Substitutions in an antibody Fv against a YncE family protein

The target is a YncE family protein from Bacillus cereus (residues unprefixed): PFGIALSPNGLTAYVTNFGDNTVSIVNLTTQIITGTIPTFNFPVDIAISPDGLTAYVTNVGDNTVSIVNLTTQAITGTIPAFNFPAYLTLSPNGLTAYVTNHTGNTVSIVSLTTQAITGTISGFN

The starting Fv (heavy chain H:, light chain L:, each numbered sequentially): VH: EVKLLESGPGLVQPSQTLSLTCTVSGFSLTSYRVSWVRQPPGKGLEWIAAINQQGDTYYNSALKSRLSINRDTSKSQVFLKMNSLQTEDTAIYFCTRMPNRKSPAYWGPGTMVTVSS VL: DIQMTQSPPSLSASLGDKVTITCQASQDVFYLLAWYQQKPGKAPRQLIRYISDLDLGTPSRFSGSGSGRDFSFSISNVASEDIASYYCLQYRLPSTFGAGTKLEIK

Computed backbone of the complex, before any changes:
């Protein structure tokens, strides 16, 4: 496992399983894995929207970010064209994501409303 | 049992379009990445294209302008199309299912494609 | 595309030797590096995935190591059945094979 994120209420954790191409769902009260979301592409990092309804997962295997509906526990879309997307975080209002691109040393700015890259921050090392 | 089987025309003339089919069984195309790999006689392996679990497509950049990969998940088939064939495209063409932590890679036996007048 | 530079292009070894093959990537491939064996006239067989994890059925005399951009594959105690060509594969998309290494036994 590489990445972990908590639901906003603190009761559920989501853990990326890089080698299995899955995300585990953990009930933190019982400390038991309660489910698995399949079909990622070597997932590394995960972040959860402030309303707890959507997760975003970086995939280094195909340079995408998966969009996950946490109610249905299913991938509902992908955002393509990253360059080794290792880590991501969301703005406090949940409308923007920032995704590090390990190759090229940039940060992609992603509109979560349009589900598209809208800008790039350069100059990192 | 996981199986992949390539089928294609065998002999094709230069400038024509190659169409190959990989028929799979024992797994769902929505669960695993499938790639096409070719090997010219006496030479090394060359990765040429893939389609991922979501249906997104990826190509070897040197060949991209001539390639198209797609699939029909209901028929368990992956298709490769290559335009403007030349004699240098003569090779064995393999389809392969990429591994994950719990499942190994699987390869078809390959199909020979000869591009000759 | 990520370039994979594999060395050497050929090796000649005696039975029982240890041999080492290297691959260098032009970019970080993270853990997505595999090693394949191909015997003449056969489809390739994956021996190692995730840099160092032996696939089921791969003898323990095979090993892989490395990180980032620099990777090694070794066969200890080389046996006659090891006569084959060996390839590294980085399997981020787009994927890339190394040029291959032909192993012969003297």
């Amino acid at each position: 496992p590489f990445g972990i994120a908590l639901s906003p209420n603190g009761l559920t954790a989501y853990v990326t399983n890089f080698g299995d191409n899955t995300v585990s769902i953990v009930n933190l009260t019982t400390q038991i894995i309660t489910g698995t979301i399949p079909t990622f592409n070597f997932p590394v990092d995960i972040a959860i929207s402030p309303d707890g309804l959507t997760a975003y997962v970086t995939n280094v295997g195909d340079n995408t970010v998966s969009i996950v509906n946490l109610t249905t526990q299913a991938i509902t879309g992908t955002i393509p064209a990253f360059n080794f997307p290792a880590y991501l975080t969301l703005s406090p209002n949940g409308l923007t994501a920032y995704v590090t691109n390990h190759t090229g040393n940039t940060v992609s700015i992603v509109s979560l409303t349009t589900q598209a890259i809208t800008g790039t921050i350069s100059g990192f090392n | 049992e996981v199986k992949l089987l390539e089928s294609g025309p065998g002999l094709v003339q230069p400038s024509q379009t190659l169409s190959l089919t990989c028929t799979v069984s024992g797994f769902s195309l929505t669960s695993y990445r499938v790639s096409w790999v070719r090997q010219p006689p006496g030479k090394g392996l060359e990765w040429i294209a893939a389609i991922n679990q979501q249906g997104d497509t990826y190509y070897n950049s040197a060949l991209k302008s001539r390639l198209s990969i797609n699939r029909d998940t209901s028929k368990s088939q992956v298709f490769l199309k290559m335009n403007s064939l030349q004699t240098e495209d003569t090779a064995i063409y393999f389809c392969t299912r990429m591994p994950n932590r719990k499942s190994p890679a699987y390869w078809g036996p390959g199909t020979m494609v000869t591009v000759s007048s | 595309d990520i370039q994979m530079t594999q060395s050497p292009p050929s090796l000649s070894a005696s039975l029982g030797d240890k041999v080492t093959i290297t691959c260098q990537a032009s970019q970080d491939v993270f853990y997505l590096l595999a090693w394949y064996q191909q015997k003449p006239g056969k489809a390739p067989r994956q021996l190692i995935r995730y840099i160092s994890d032996l696939d089921l059925g791969t003898p323990s005399r095979f090993s892989g190591s490395g990180s980032g951009r620099d990777f090694s594959f070794s066969i200890s105690n080389v046996a006659s059945e090891d006569i084959a060509s060996y390839y590294c594969l980085q399997y981020r998309l787009p994927s890339t094979f190394g040029a291959g290494t032909k192993l012969e036994i003297k």

All structures and binding effects here come from computation, not from measurement.

1. The first trial is H:N52→L + L:D28→N. In the starting design, our first reference, H:N52 hydrogen-bonds to D62, while L:D28 rests against F84 and hydrogen-bonds to H102. The pair is predicted to make a poorer binder and is dropped. No reliable bound structure emerges. Leucine cannot keep the side-chain bond to D62, a plausible cost, but either substitution could be responsible.

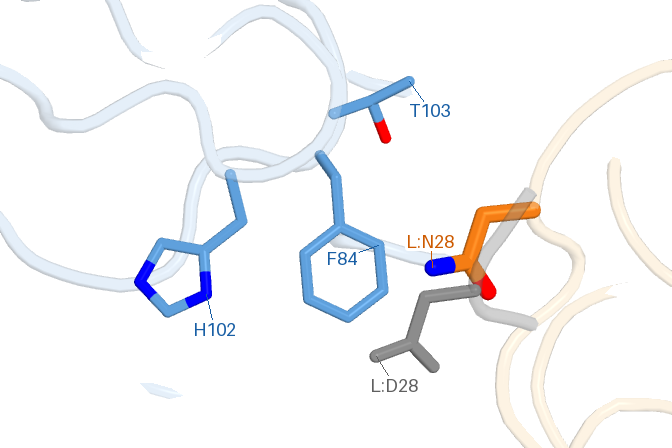
L:D28→N beside F84, H102 and T103, with the old side chain gray, the new one orange and target residues blue. Only one of the repeated predictions is pictured each time, with dashes for its possible hydrogen bonds; only those that persist from model to model count as bonds in the text.

2. L:Y91→N + L:L93→R replaces a ring lying against F42 and a leucine that touches D62 and shares a backbone hydrogen bond with G61. Modelled binding drops, so the reference stands. The complex is too uncertain to read, though small, polar asparagine is probably a poor partner for F42.

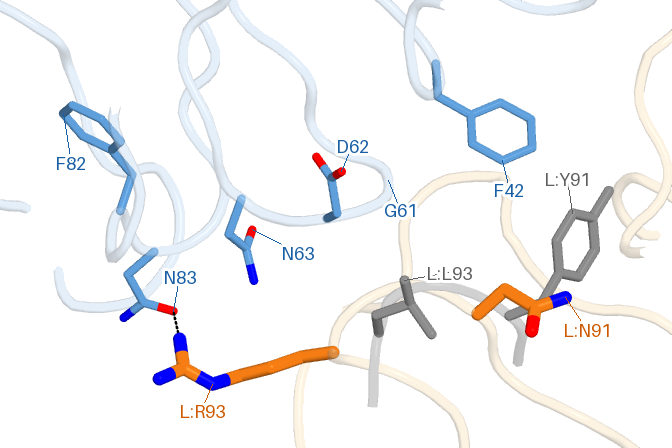
L:Y91→N + L:L93→R near F42, G61, D62 and N63.

3. L:Y50→L removes a tyrosine that contacts G19 and F42 and hydrogen-bonds to the G19 backbone. With this substitution, binding is expected to improve, and the design becomes the reference. Leucine only grazes F18, G19 and F42, while L:F30 gains contact with V60. A smaller side chain may let the neighboring loop settle onto this hydrophobic patch, outweighing the lost hydrogen bond.

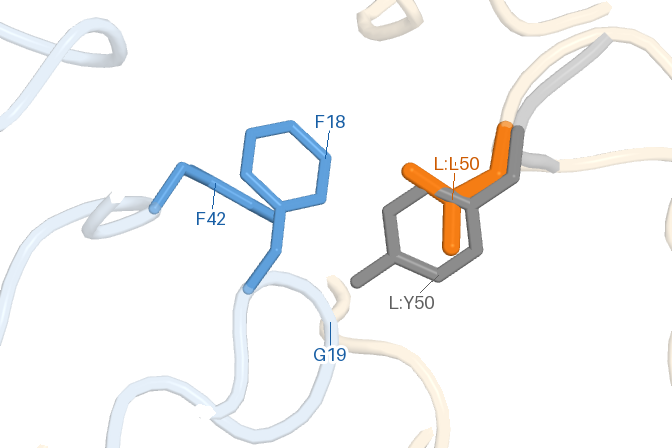
L:Y50→L with F18, G19 and F42.

4. Next is H:Y58→R + H:N100→Y + H:K102→Y. H:Y58 leans on D62, H:N100 skims G19, D20 and N21, and H:K102 forms a salt bridge with D20. The change seems to do little to predicted binding and is not kept. H:R58 bonds to the D62 backbone, H:Y100 meets N21 and H:M98 reaches F42, but the salt bridge disappears, as does a bond from H:Q53 to N41. Gains and losses may cancel.

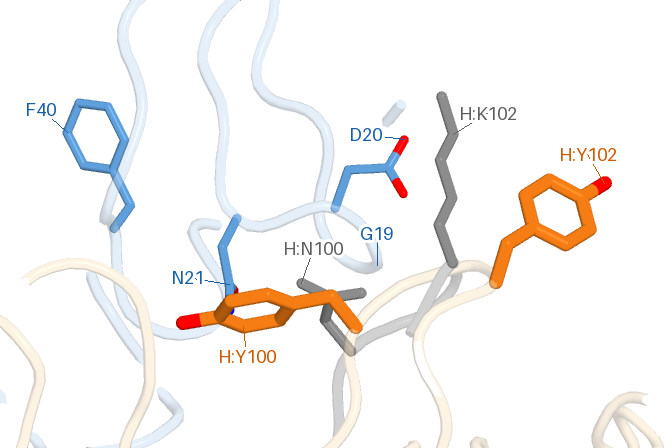
H:N100→Y + H:K102→Y around G19, D20, N21 and F40.

5. L:Y31→H alters a ring that sits against F2 and F18. Compared with the reference, it is predicted to leave binding about the same, so tyrosine stays. Histidine touches only F18, suggesting that this position's contact with F2 is dispensable.

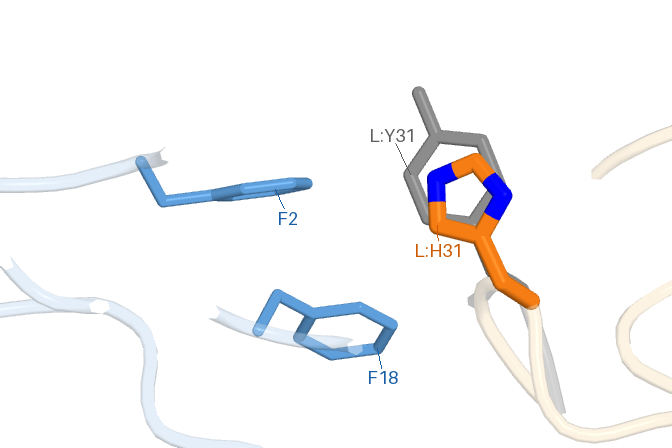
L:Y31→H next to F2 and F18.

6. In H:M98→A + L:L32→I, the methionine has no lasting target contact, and the leucine lies against F18 and F42. Binding rises in the model, and both substitutions carry forward. Isoleucine keeps those partners and takes over V60 from L:F30, while alanine makes no stable contact. Isoleucine's branching may fit the patch better, though an indirect benefit from trimming H:M98 is also possible.

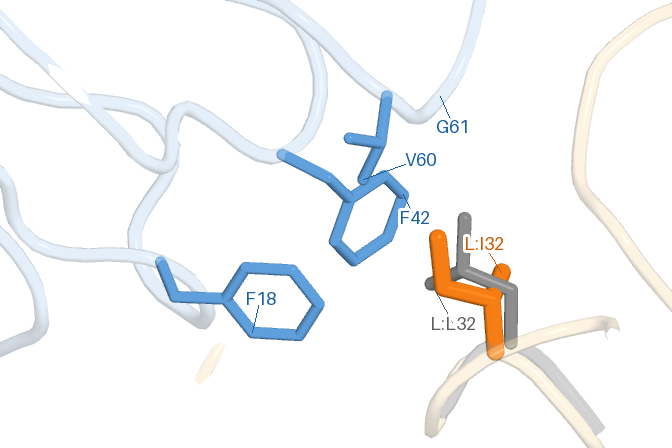
L:L32→I among F18, F42, V60 and G61.

7. L:F30→N + L:Y31→W changes two rings that both contact F2 and F18, with L:F30 also reaching F84. If it were made, binding would be expected to suffer badly, and the reference is retained. The model cannot place this binder with confidence. Losing hydrophobic cover for the target's phenylalanines is a likely cause, although bulky tryptophan could also interfere.

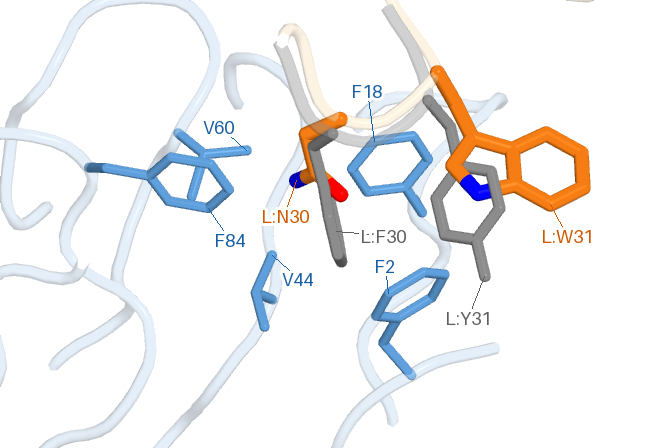
L:F30→N + L:Y31→W with F2, F18, V44, V60 and F84.

8. H:S31→D + L:R92→I replaces a serine that brushes T39 and an arginine that contacts G61 and F84 and hydrogen-bonds to N63 and the V60 backbone. The change seems to help predicted binding and joins the reference. H:D31 sits more firmly on T39, while L:I92 only skims V60, G61 and N63. H:R33 replaces H:Q54 in bonding to N41, and L:Q27 gains a bond to T103. The benefit may lie in these rearrangements, but neither substitution can be credited alone.

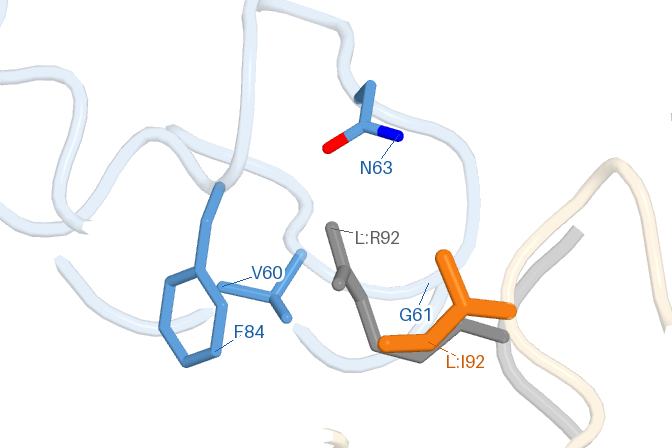
L:R92→I beside V60, G61, N63 and F84.

9. In H:Q54→N + L:L93→Y, the glutamine rests on T78, and the leucine touches D62 while its backbone bonds to G61. The result is predicted to be a much poorer binder and is discarded. Tyrosine preserves the leucine's contacts, but the shorter asparagine hardly reaches T78. H:D31 leaves T39, and H:R33 loses its hydrogen bonds to N41 and G61. The heavy chain may have shifted, with new packing at N41 and D20 failing to compensate.

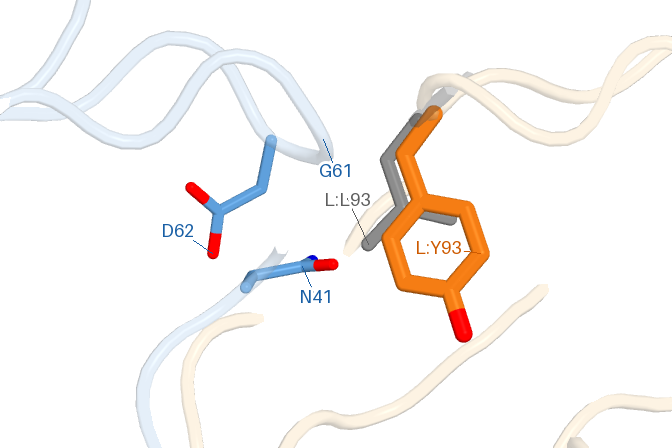
L:L93→Y near N41, G61 and D62.

10. L:D28→K + L:L50→Q changes the aspartate that contacts F84 and bonds to H102, and the leucine now grazing F18 and F42. Computed binding falls, so neither is kept. Lysine makes only faint contact with F84 and H102, and glutamine merely brushes G19. Looser packing at L:28 and added polarity beside the hydrophobic patch could both contribute.

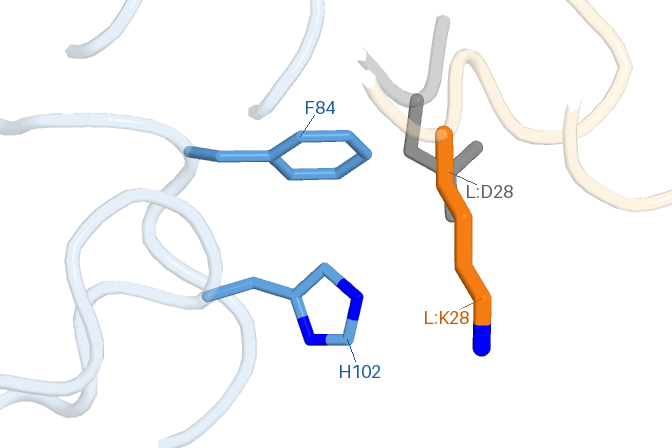
L:D28→K alongside F84 and H102.

11. This trial combines H:Q53→S + L:L50→F + L:I92→L. H:Q53 lies on T39 and bonds to the F40 backbone; L:L50 lightly touches F18 and F42, as L:I92 does V60, G61 and N63. Were these made, the model suggests, binding would be severely compromised, so the reference holds. There is no trustworthy structure to explain why. Serine may be too short to reach F40, and a ring at L:50 may crowd the interface.

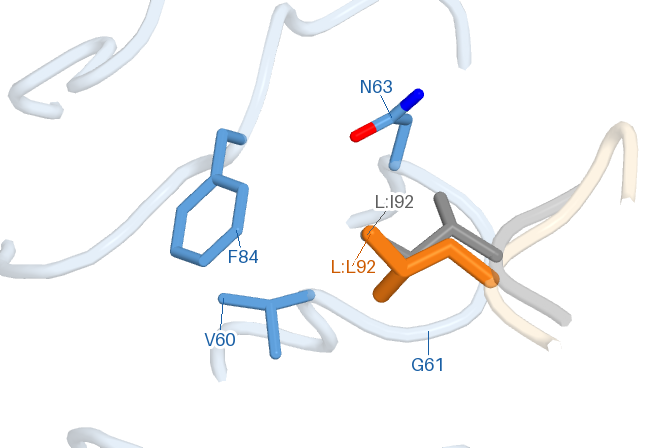
L:I92→L with V60, G61, N63 and F84.

12. L:L50→Y restores the original tyrosine where leucine skims F18 and F42. The reversal seems to hurt predicted binding, and leucine remains. Tyrosine recovers its contacts with G19 and F42 and its bond to the G19 backbone, so the direct contacts do not explain the loss. As in trial 3, the ring's bulk may cost more than it contributes.

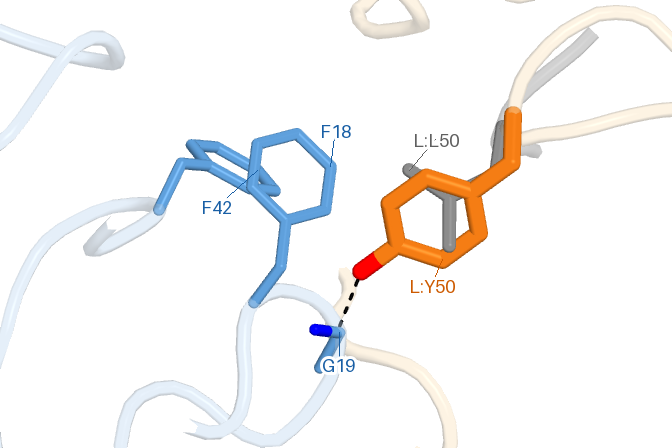
L:L50→Y beside F18, G19 and F42.

13. L:F30→M + L:Y31→E + L:Y91→F changes three rings: the first two contact F2 and F18, L:F30 also meets F84, and L:Y91 touches F42. Against the reference, the set is predicted to give a better binder and is adopted. Methionine keeps the old partners and adds V44 and V60, L:E31 retains only F18, and L:F91 stays on F42. H:Q53 moves its hydrogen bonding from F40 to T39 and N41, while the bonds from H:R33 to N41 and L:D28 to H102 disappear. Flexible methionine may follow the hydrophobic surface more closely, though its effect is not isolated.

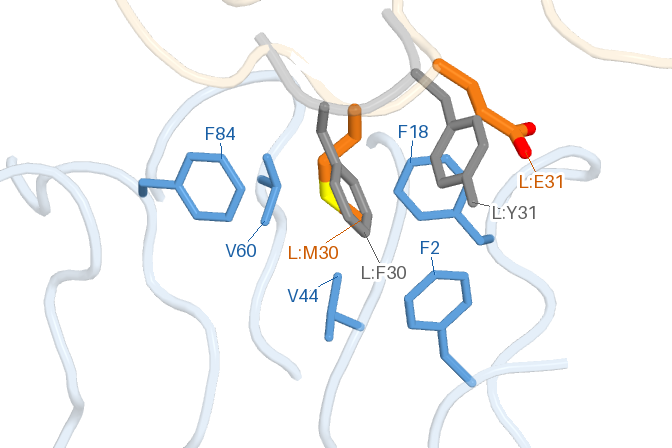
L:F30→M + L:Y31→E among F2, F18, V44, V60 and F84.

14. H:R33→N + H:D56→V replaces an arginine bonded to the G61 backbone and an aspartate that bonds to T78 and touches P80. Modelled binding rises, and both are kept. Asparagine just brushes N41, and valine rests on P80; both hydrogen bonds are gone. Valine plausibly suits proline's nonpolar ring, and removing the charges may lower the cost of shedding water on binding.

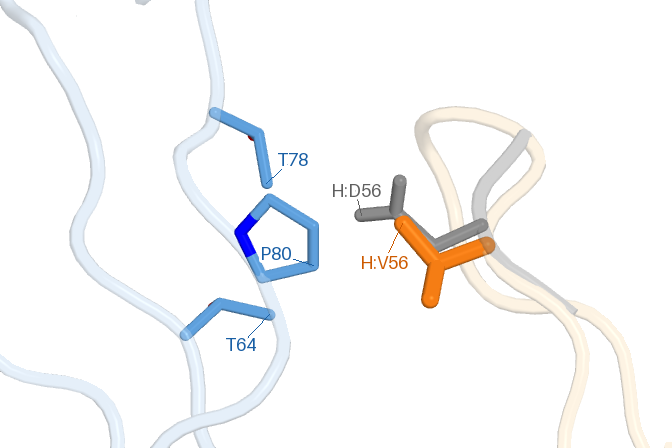
H:D56→V near T64, T78 and P80.

The design from trial 14 is the best overall, predicted to bind far better than the start and with a confidently modelled interface. It carries H:S31→D + H:R33→N + H:D56→V + H:M98→A + L:F30→M + L:Y31→E + L:L32→I + L:Y50→L + L:Y91→F + L:R92→I.

Its sequence: VH: EVKLLESGPGLVQPSQTLSLTCTVSGFSLTDYNVSWVRQPPGKGLEWIAAINQQGVTYYNSALKSRLSINRDTSKSQVFLKMNSLQTEDTAIYFCTRAPNRKSPAYWGPGTMVTVSS VL: DIQMTQSPPSLSASLGDKVTITCQASQDVMEILAWYQQKPGKAPRQLIRLISDLDLGTPSRFSGSGSGRDFSFSISNVASEDIASYYCLQFILPSTFGAGTKLEIK

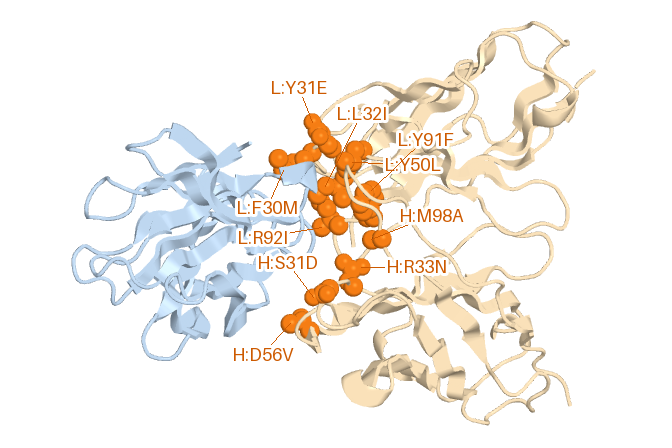
The whole final complex, with the target pale blue, the binder pale orange and side chains that differ from the start as orange spheres.

Against this target, the predictions favor hydrophobic light-chain cover for F2, F18, F42, V44, V60 and F84: flexible methionine at L:30, branched isoleucine at L:32, an aromatic ring at L:91, and leucine rather than tyrosine at L:50. L:31 appears more tolerant, accepting histidine or, in combination, glutamate.

Around that patch, the favored designs keep polar anchors: H:N52 and H:Y58 at D62, H:K102 paired with D20, and backbone bonds from H:R101 to G19 and L:L93 to G61. In the best design, H:D31 and H:Q53 meet T39, H:Q54 reaches T78, and nonpolar residues replace charges at H:56 and L:92.

The predictions discourage asparagine at L:30 or L:91, lysine at L:28, leucine at H:52, and shorter side chains at H:53 or H:54, though each was tried only alongside other substitutions. They also argue against preserving every hydrogen bond, since several predicted improvements give one up.